# Reading a nanobody interface, side chain by side chain

The target was a plasmid transfer protein from Enterobacteriaceae, possibly a single domain of it: MNPIITAHQEIVIENSVRYIELLKSEATKILDEYWETWKARNQLISQTTYANGGKFMPGRFAPVFRKVGSSQKLTIVWKDFSPRFKNKIEHHGVVVKPKLGGYSVSCFKNALDWELEMIQETENKIKPIRDLLAEYHQRKLADIKRLEKLKRLI

The starting binder was a nanobody (VHH): QVQLQESGGGLVQAGSSLRLACAATGSTSSITSVGWYRQAPGKQRGMVAIITRRGKAFYADSVKGRFTISRDNAKNTVYLQMNSLKPEDTATYYCHALTHNGAWEDSTEENYWGQGTQVTVSS

Co-folded model of the target and the binder:
């Protein structure tokens, strides 16, 4: 086996790993901004206005990183932290299922108006990152499989 | 661990101004927001103002236009400028810090409180 061919495949794999890390770093900034604002907004809302009889209606949805499957694919999902999921506590929430073509307003049932605005703004920023994370992960897996096959011919 | 120290409270006349400061020490890099809360005798502790790490501010309706929250990142200090003070602003003012270790499914958050500083506004 020509060692230049296996070295080339190793370099291609390494570049995919580096691009995934760069995408994760950019997404982290976006997710942290959402969480900071979302938590601050929930604290404002949690004030009980006894004189006005106000209801406590916190935001329900926030995005998180997730590693899935045996390949440890890094992605970004939305979670529903609604109390109606019976003793589901914050940080445990239920993954929001995207529809065909991704997340739309209809995926976020009972989201408050301020929260929908934040979700749409954030999803517009993270969707291209999620798509590229998936693309580079698939390229990495294919190139790892190809490298393993090439090494067996030696 | 985060420690919070408030200062700047006191007794003032209605219409006066005060500036509260909240100095943070310890593991301050994990702080995502700092806020001021207040509690009058017999009342629940209520949010006054919150400022995020990126400088976005939120205010209770009762203080909008009179109070301004700000931060000095070099000093790890958050300020509450309180103008046009009213007797109903009389309370113990508490600094609060929220920490968060990232947006992961298993991330945790912690709440830290200062000891409080008294603000009394006489008519």
């Amino acid at each position: 086996m020509n060692p230049i061919i296996t070295a080339h495949q190793e370099i291609v794999i390494e570049n995919s790993v580096r691009y995934i890390e760069l995408l994760k770093s950019e997404a982290t900034k976006i997710l942290d901004e959402y969480w900071e604002t979302w938590k601050a907004r929930n604290q404002l809302i949690s004030q009980t206005t006894y004189a006005n009889g106000g209801k406590f209606m916190p935001g329900r949805f926030a995005p998180v990183f997730r590693k899935v499957g045996s390949s440890q694919k890094l992605t970004i999902v939305w979670k529903d932290f609604s109390p109606r999921f019976k003793n589901k506590i914050e940080h445990h929430g239920v993954v929001v299922k995207p529809k065909l073509g991704g997340y739309s307003v209809s995926c976020f049932k009972n989201a408050l108006d301020w929260e929908l605005e934040m979700i749409q703004e954030t999803e517009n920023k993270i969707k291209p990152i999620r798509d590229l994370l998936a693309e580079y992960h698939q390229r990495k897996l294919a190139d790892i499989k190809r490298l393993e096959k090439l090494k067996r011919l030696i | 661990q985060v420690q919070l120290q408030e200062s700047g409270g006191g007794l003032v006349q209605a219409g006066s101004s005060l500036r509260l400061a909240c100095a943070a020490t310890g593991s301050t890099s994990s702080i995502t927001s700092v806020g001021w809360y207040r509690q009058a005798p017999g009342k629940q502790r209520g949010m006054v103002a919150i400022i995020t790490r990126r400088g976005k501010a939120f205010y209770a309706d009762s203080v909008k236009g009179r109070f301004t929250i700000s931060r000095d990142n070099a000093k790890n200090t958050v300020y509450l400028q309180m103008n046009s003070l009213k007797p109903e602003d009389t309370a113990t003012y508490y600094c609060h810090a929220l920490t968060h270790n990232g947006a992961w499914e298993d991330s945790t958050e912690e709440n830290y409180w200062g000891q409080g500083t008294q603000v009394t506004v006489s008519s």

The site ran along a helical stretch of the target, from K24 to Q47, and took in nearby strand residues, including F65, R66 and K67. Numbering is sequential along each chain and follows no antibody scheme. All structures and outcomes here are predictions, with no experimental measurements behind them. Each step changed the baseline, meaning the best design up to that point.

## Charges along the helix

The first step was T32→D in the binder's CDR1, where threonine rested against the target's E36. Predicted engagement waned sharply, and the variant had no reliable pose. Placing one carboxylate beside another probably caused repulsion.

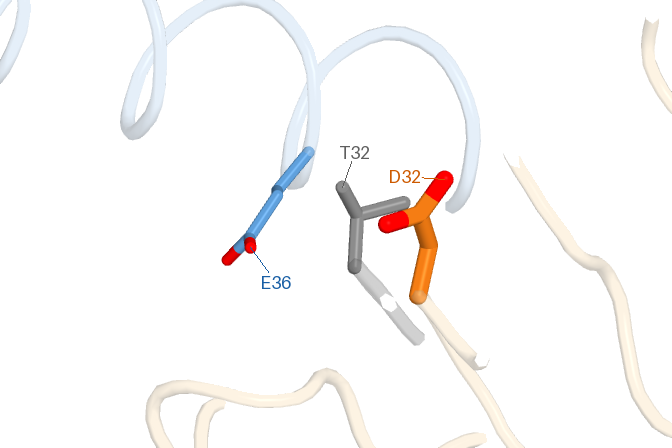
T32→D beside the target's E36, with the old side chain in gray, the new one in orange and target residues in blue. Dashes in these pictures mark polar contacts in a single prediction; some don't hold up in repeat predictions, and the text doesn't count them.

Next came E109→K in CDR3, replacing a glutamate that formed a salt bridge with the target's K39. In silico, affinity fell steeply. The complex could not be modelled with confidence, plausibly because an attractive pair had become two positive charges.

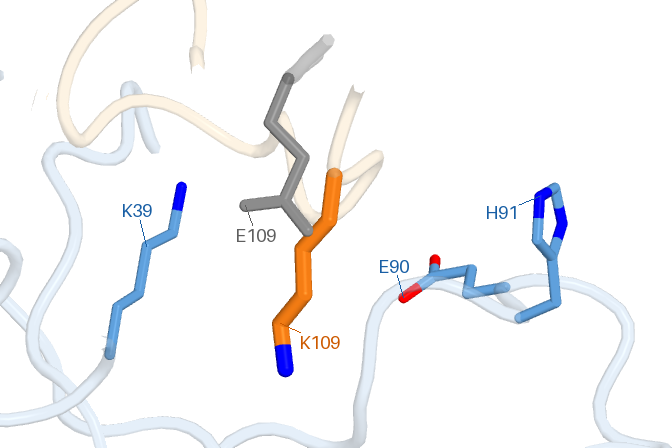
E109→K with the target's K39, E90 and H91.

## Between helix and strand

A103→W enlarged a CDR3 residue that touched the target's L31 and W35 and made a backbone hydrogen bond with its F65. Predicted binding went up, and this became the baseline. Tryptophan kept those contacts while adding packing and a hydrogen bond with the target's D32, and the binder's F58 also reached the target's T37. The large ring seemed to fill space that alanine had left empty.

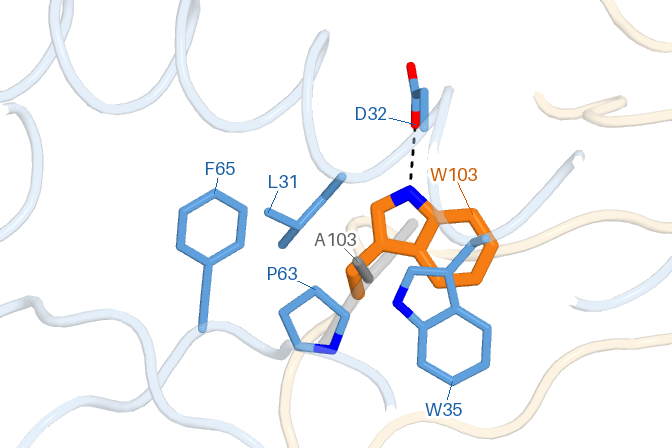
A103→W among the target's L31, D32, W35, P63 and F65.

## The middle of the helix

T52→I altered a CDR2 residue lying against the target's E36. Modelled engagement was comparable to the baseline, so threonine stayed. Isoleucine made the same contact, perhaps because both side chains branch close to the backbone. Elsewhere, the binder's E105 touched the target's K79.

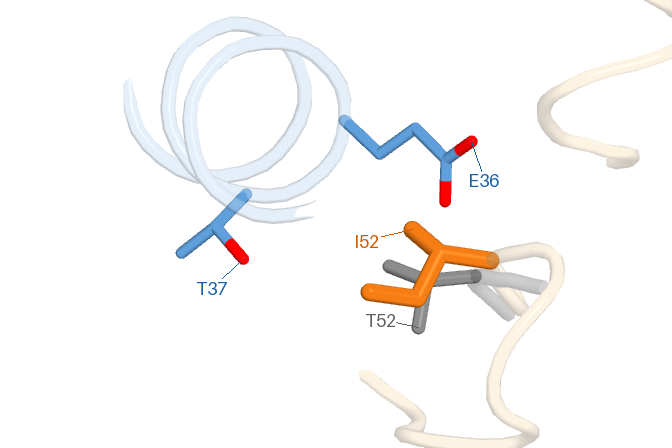
T52→I near the target's E36 and T37.

L98→D put an acid in CDR3 where leucine leaned on the target's K39. The prediction placed it level with the baseline, and it was set aside. Aspartate did form a salt bridge with K39, but the cost of stripping water from the charges may have cancelled the gain.

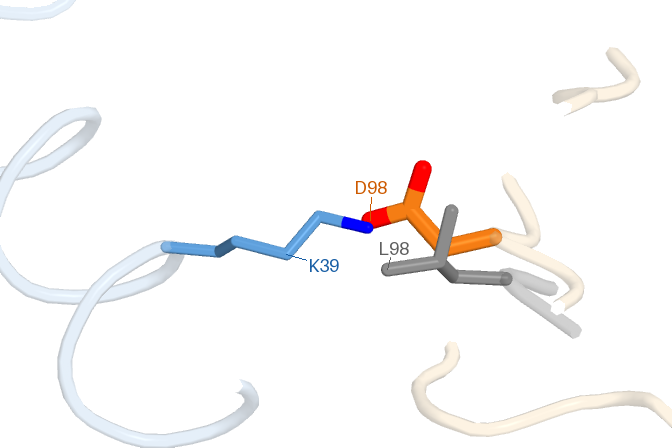
L98→D beside the target's K39.

T32→P revisited the binder threonine that touched the target's E36. Predicted engagement intensified greatly, making this the new baseline. Proline itself only grazed E36, but its neighbor S33 now packed against that glutamate and made a backbone hydrogen bond to it. The binder's M47 also met the target's Q43. Proline restricts the backbone, so it may have held CDR1 in a useful shape.

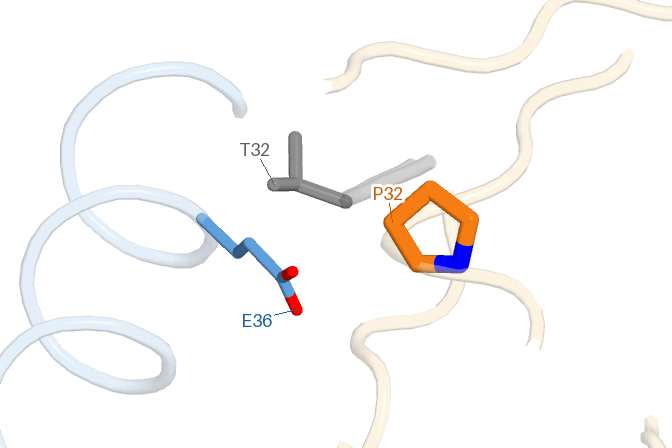
T32→P beside the target's E36.

F58→K replaced a CDR2 ring that lay across the target's T37, A40 and R41. Computed affinity dropped a long way, and no dependable pose emerged. Lysine probably gave up a flat packing surface while bringing positive charge close to R41.

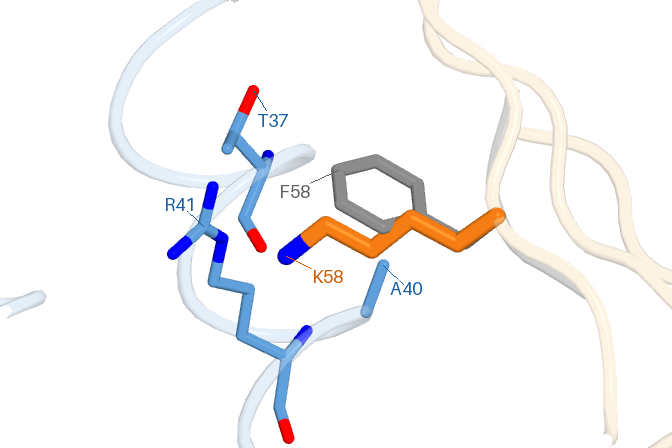
F58→K, with the variant laid onto the earlier design's pose, near the target's T37, A40 and R41.

## The strand-side patch

W104→F shrank a CDR3 ring nestled among the target's K24, F65, K67 and L74. Predicted binding stayed flat, and tryptophan remained. Phenylalanine reached the same residues, suggesting that a smaller aromatic was enough here.

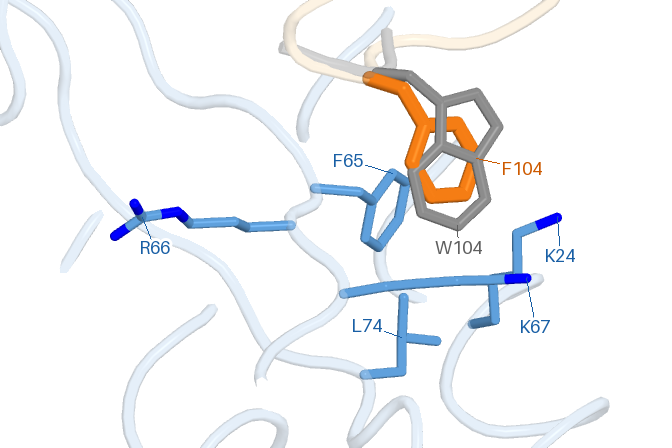
W104→F with the target's K24, F65, R66, K67 and L74.

## Around the target's D32, E36 and K39

T52→Q changed a binder threonine that, in this baseline, packed on the target's E36 and hydrogen-bonded to its E33. Modelled engagement was heavily reduced, leaving no trustworthy pose. Since isoleucine had been tolerated, the position may need a compact, branched side chain, which glutamine is not.

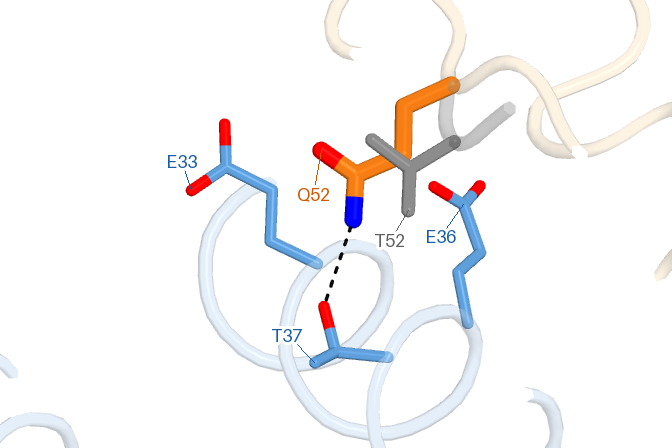
T52→Q near the target's E33, E36 and T37.

L98→P again removed the binder leucine resting on the target's K39. The prediction put it alongside the baseline, and it was not kept. Proline made no lasting target contact, so leucine's packing had apparently contributed little.

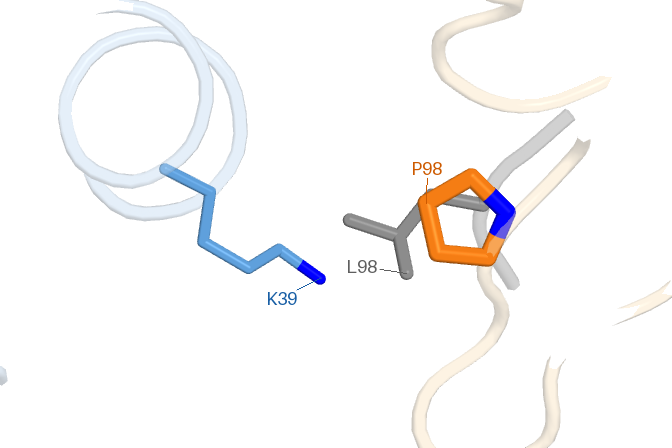
L98→P beside the target's K39.

H100→F replaced a CDR3 histidine that was by then hydrogen-bonded to the target's D32. Predicted engagement persisted essentially unchanged, and histidine stayed. Phenylalanine packed on the target's W35 and K39 instead, apparently an even trade.

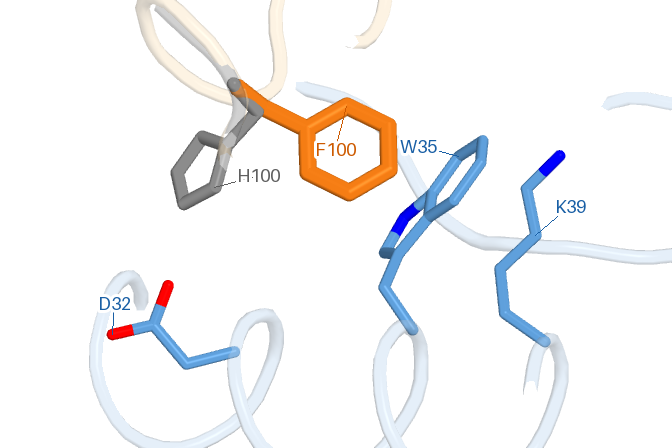
H100→F with the target's D32, W35 and K39.

W103→P removed the binder ring that packed on the target's L31, D32 and W35 and hydrogen-bonded to D32. In silico, this lowered affinity. Proline touched the target's L31 and F65 and kept the backbone bond to F65, but lost D32 and W35. The binder's S33 and E105 also lost backbone hydrogen bonds, and E105 no longer packed on the target's K79. The ring had probably helped seat the surrounding interface.

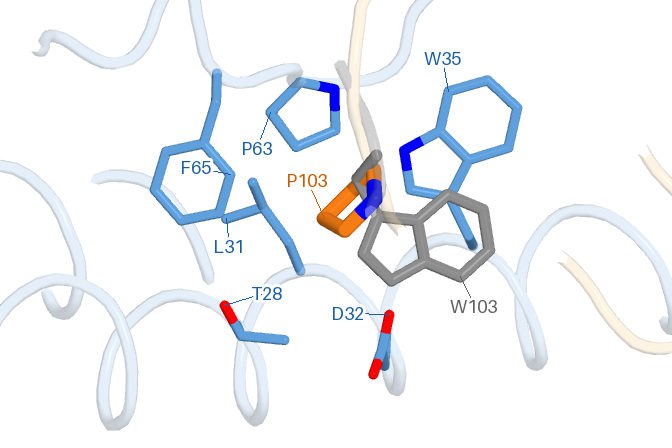
W103→P among the target's T28, L31, D32, W35, P63 and F65.

## CDR1 and CDR3 together

One step combined P32→T, H100→F, W103→P and W104→F. Beforehand, the binder's P32 grazed the target's E36, H100 bonded to D32, W103 lay against L31, D32 and W35, and W104 sat in the strand-side patch. Predicted binding went down sharply.

The binder's T32 packed on E36 again, but S33 lost its hold there. F100 and P103 made the same contacts as in their single steps, while F104 kept only the target's K24 and F65. New contacts from the binder's M47 and R54 did not compensate. Earlier steps make positions 32 and 103 the likely sources of the loss, though the combination cannot apportion it.

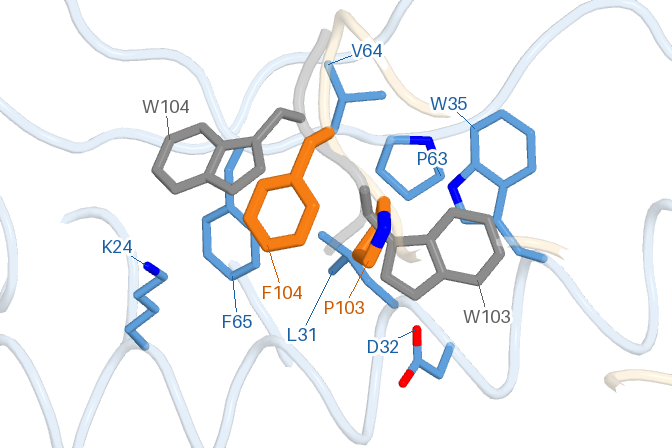
W103→P and W104→F from the combined step, with the target's K24, L31, D32, W35, P63, V64 and F65.

## Edges of the site

R54→S shortened a CDR2 residue that packed on the target's E33. Modelled engagement matched the baseline, so arginine stayed. Serine hydrogen-bonded to E33 while the binder's T52 stopped doing so, and the binder's K56 no longer sat close to the target's R41. One hydrogen bond seemed simply to replace another.

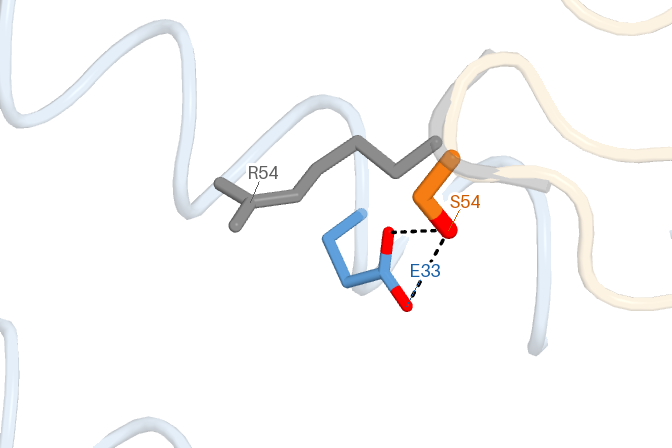
R54→S beside the target's E33.

D106→N neutralized a CDR3 residue with no persistent target contact. The prediction ranked it even with the baseline, and it was dropped. Asparagine packed against and hydrogen-bonded to the target's H92, a contact perhaps too peripheral to matter.

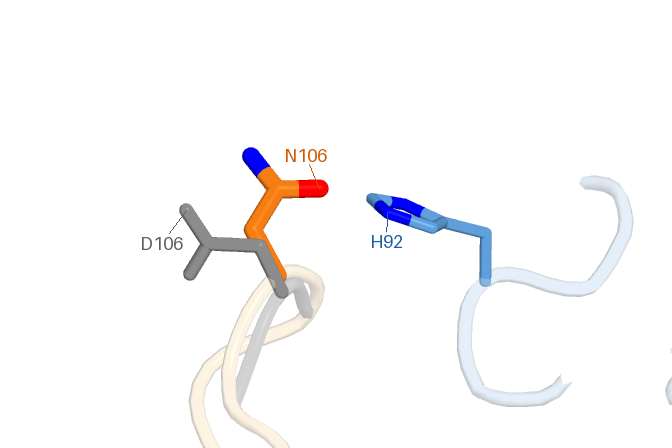
D106→N beside the target's H92.

I50→P altered a CDR2 residue touching the target's A40 and Q43. Predicted engagement held steady, and isoleucine was retained. Proline touched only A40, which the binder's M47 now reached too, while S33 lost its backbone bond to the target's E36. The contacts do not explain why these losses cost so little.

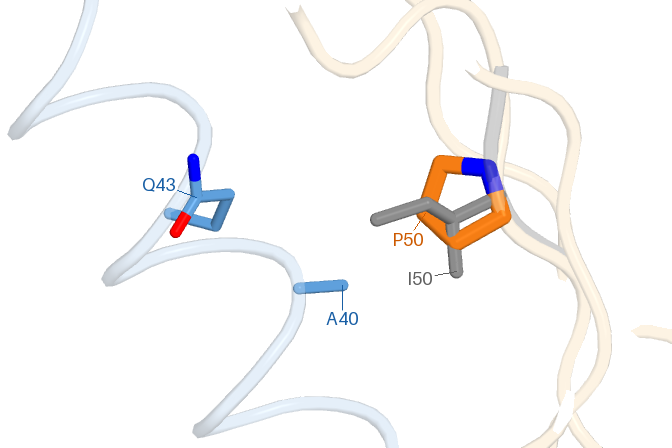
I50→P near the target's A40 and Q43.

K56→N replaced a binder lysine that rested on the target's T37, close to the positive R41. Computed affinity hardly moved, and lysine stayed. Asparagine hydrogen-bonded to the target's E33, so lost packing may have offset the friendlier electrostatics.

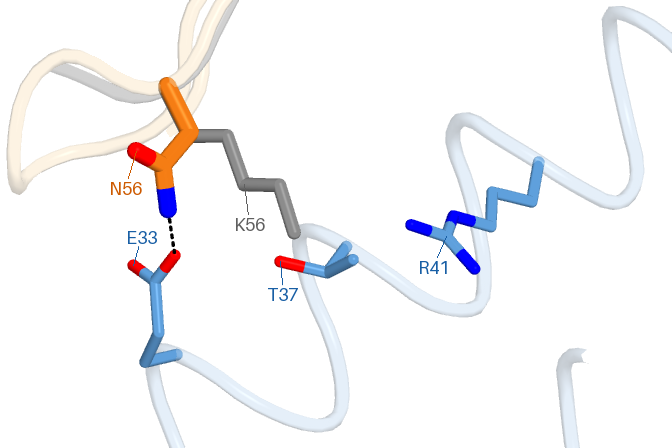
K56→N with the target's E33, T37 and R41.

## CDR2 and CDR3 together

R54→S, L98→K, W103→Y and S107→G came in a single step. The binder's R54 had touched the target's E33, L98 had touched K39, and W103 had lain against L31, D32 and W35, while S107 had no stable contact. Predicted binding went up, and all four changes were carried forward.

Y103 kept the hydrogen bonds to the target's D32 and F65 and extended its packing to T28 and F65. S54 took over the hydrogen bond to the target's E33 from T52, K56 formed a salt bridge with E33, and H100 packed on the target's W35. K98 sat near the like-charged K39, and G107 made no steady contact. Tyrosine's broader fit is a plausible contributor, but no single change can be credited, and R54→S alone had been neutral.

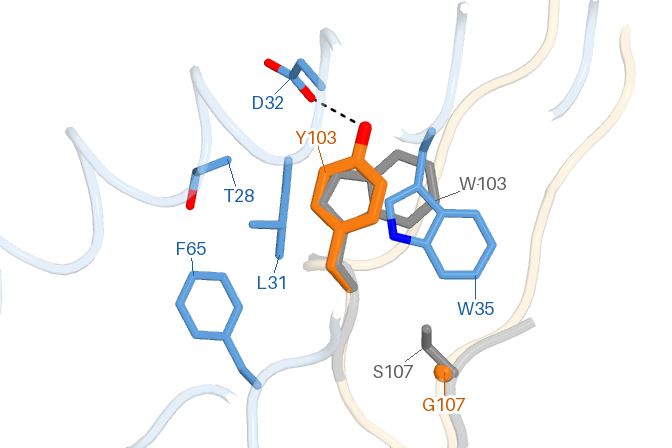
W103→Y and S107→G from the combined step, with the target's T28, L31, D32, W35 and F65.

## The whole interface

That design was the best overall, with a confidently modelled interface and predicted binding far above the start. It differed from the starting nanobody by T32→P, R54→S, L98→K, A103→Y and S107→G.

Its sequence was: QVQLQESGGGLVQAGSSLRLACAATGSTSSIPSVGWYRQAPGKQRGMVAIITRSGKAFYADSVKGRFTISRDNAKNTVYLQMNSLKPEDTATYYCHAKTHNGYWEDGTEENYWGQGTQVTVSS

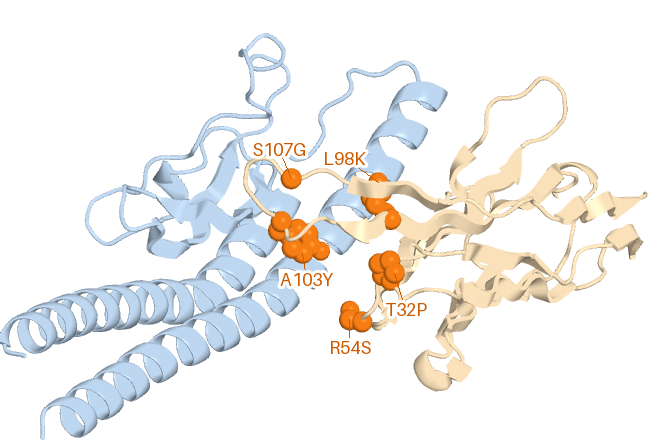
The final complex, with the target in pale blue, the binder in pale orange and side chains that differ from the start as orange spheres.

The predictions favored a large aromatic with a hydrogen-bond donor at binder position 103, facing the target's L31, D32 and W35, and either tryptophan or phenylalanine at 104 for the strand-side patch. They favored proline at 32, with S33 meeting the target's E36, a compact branched residue at 52, and phenylalanine at 58 across the target's T37, A40 and R41.

Complementary charges completed the modelled interface: the binder's R53 paired with the target's D32 and E36, K56 with E33, E105 with R66 and K79, and E109 with K39. Of these, only position 109 was tested by reversing its charge. Binder positions 50, 54, 56, 98, 100 and 106 tolerated the substitutions tried, and a new contact there did not by itself improve predicted binding. The changes to avoid, by these predictions, were aspartate at 32, glutamine at 52, lysine at 58 or 109, and loss of the aromatic ring at 103.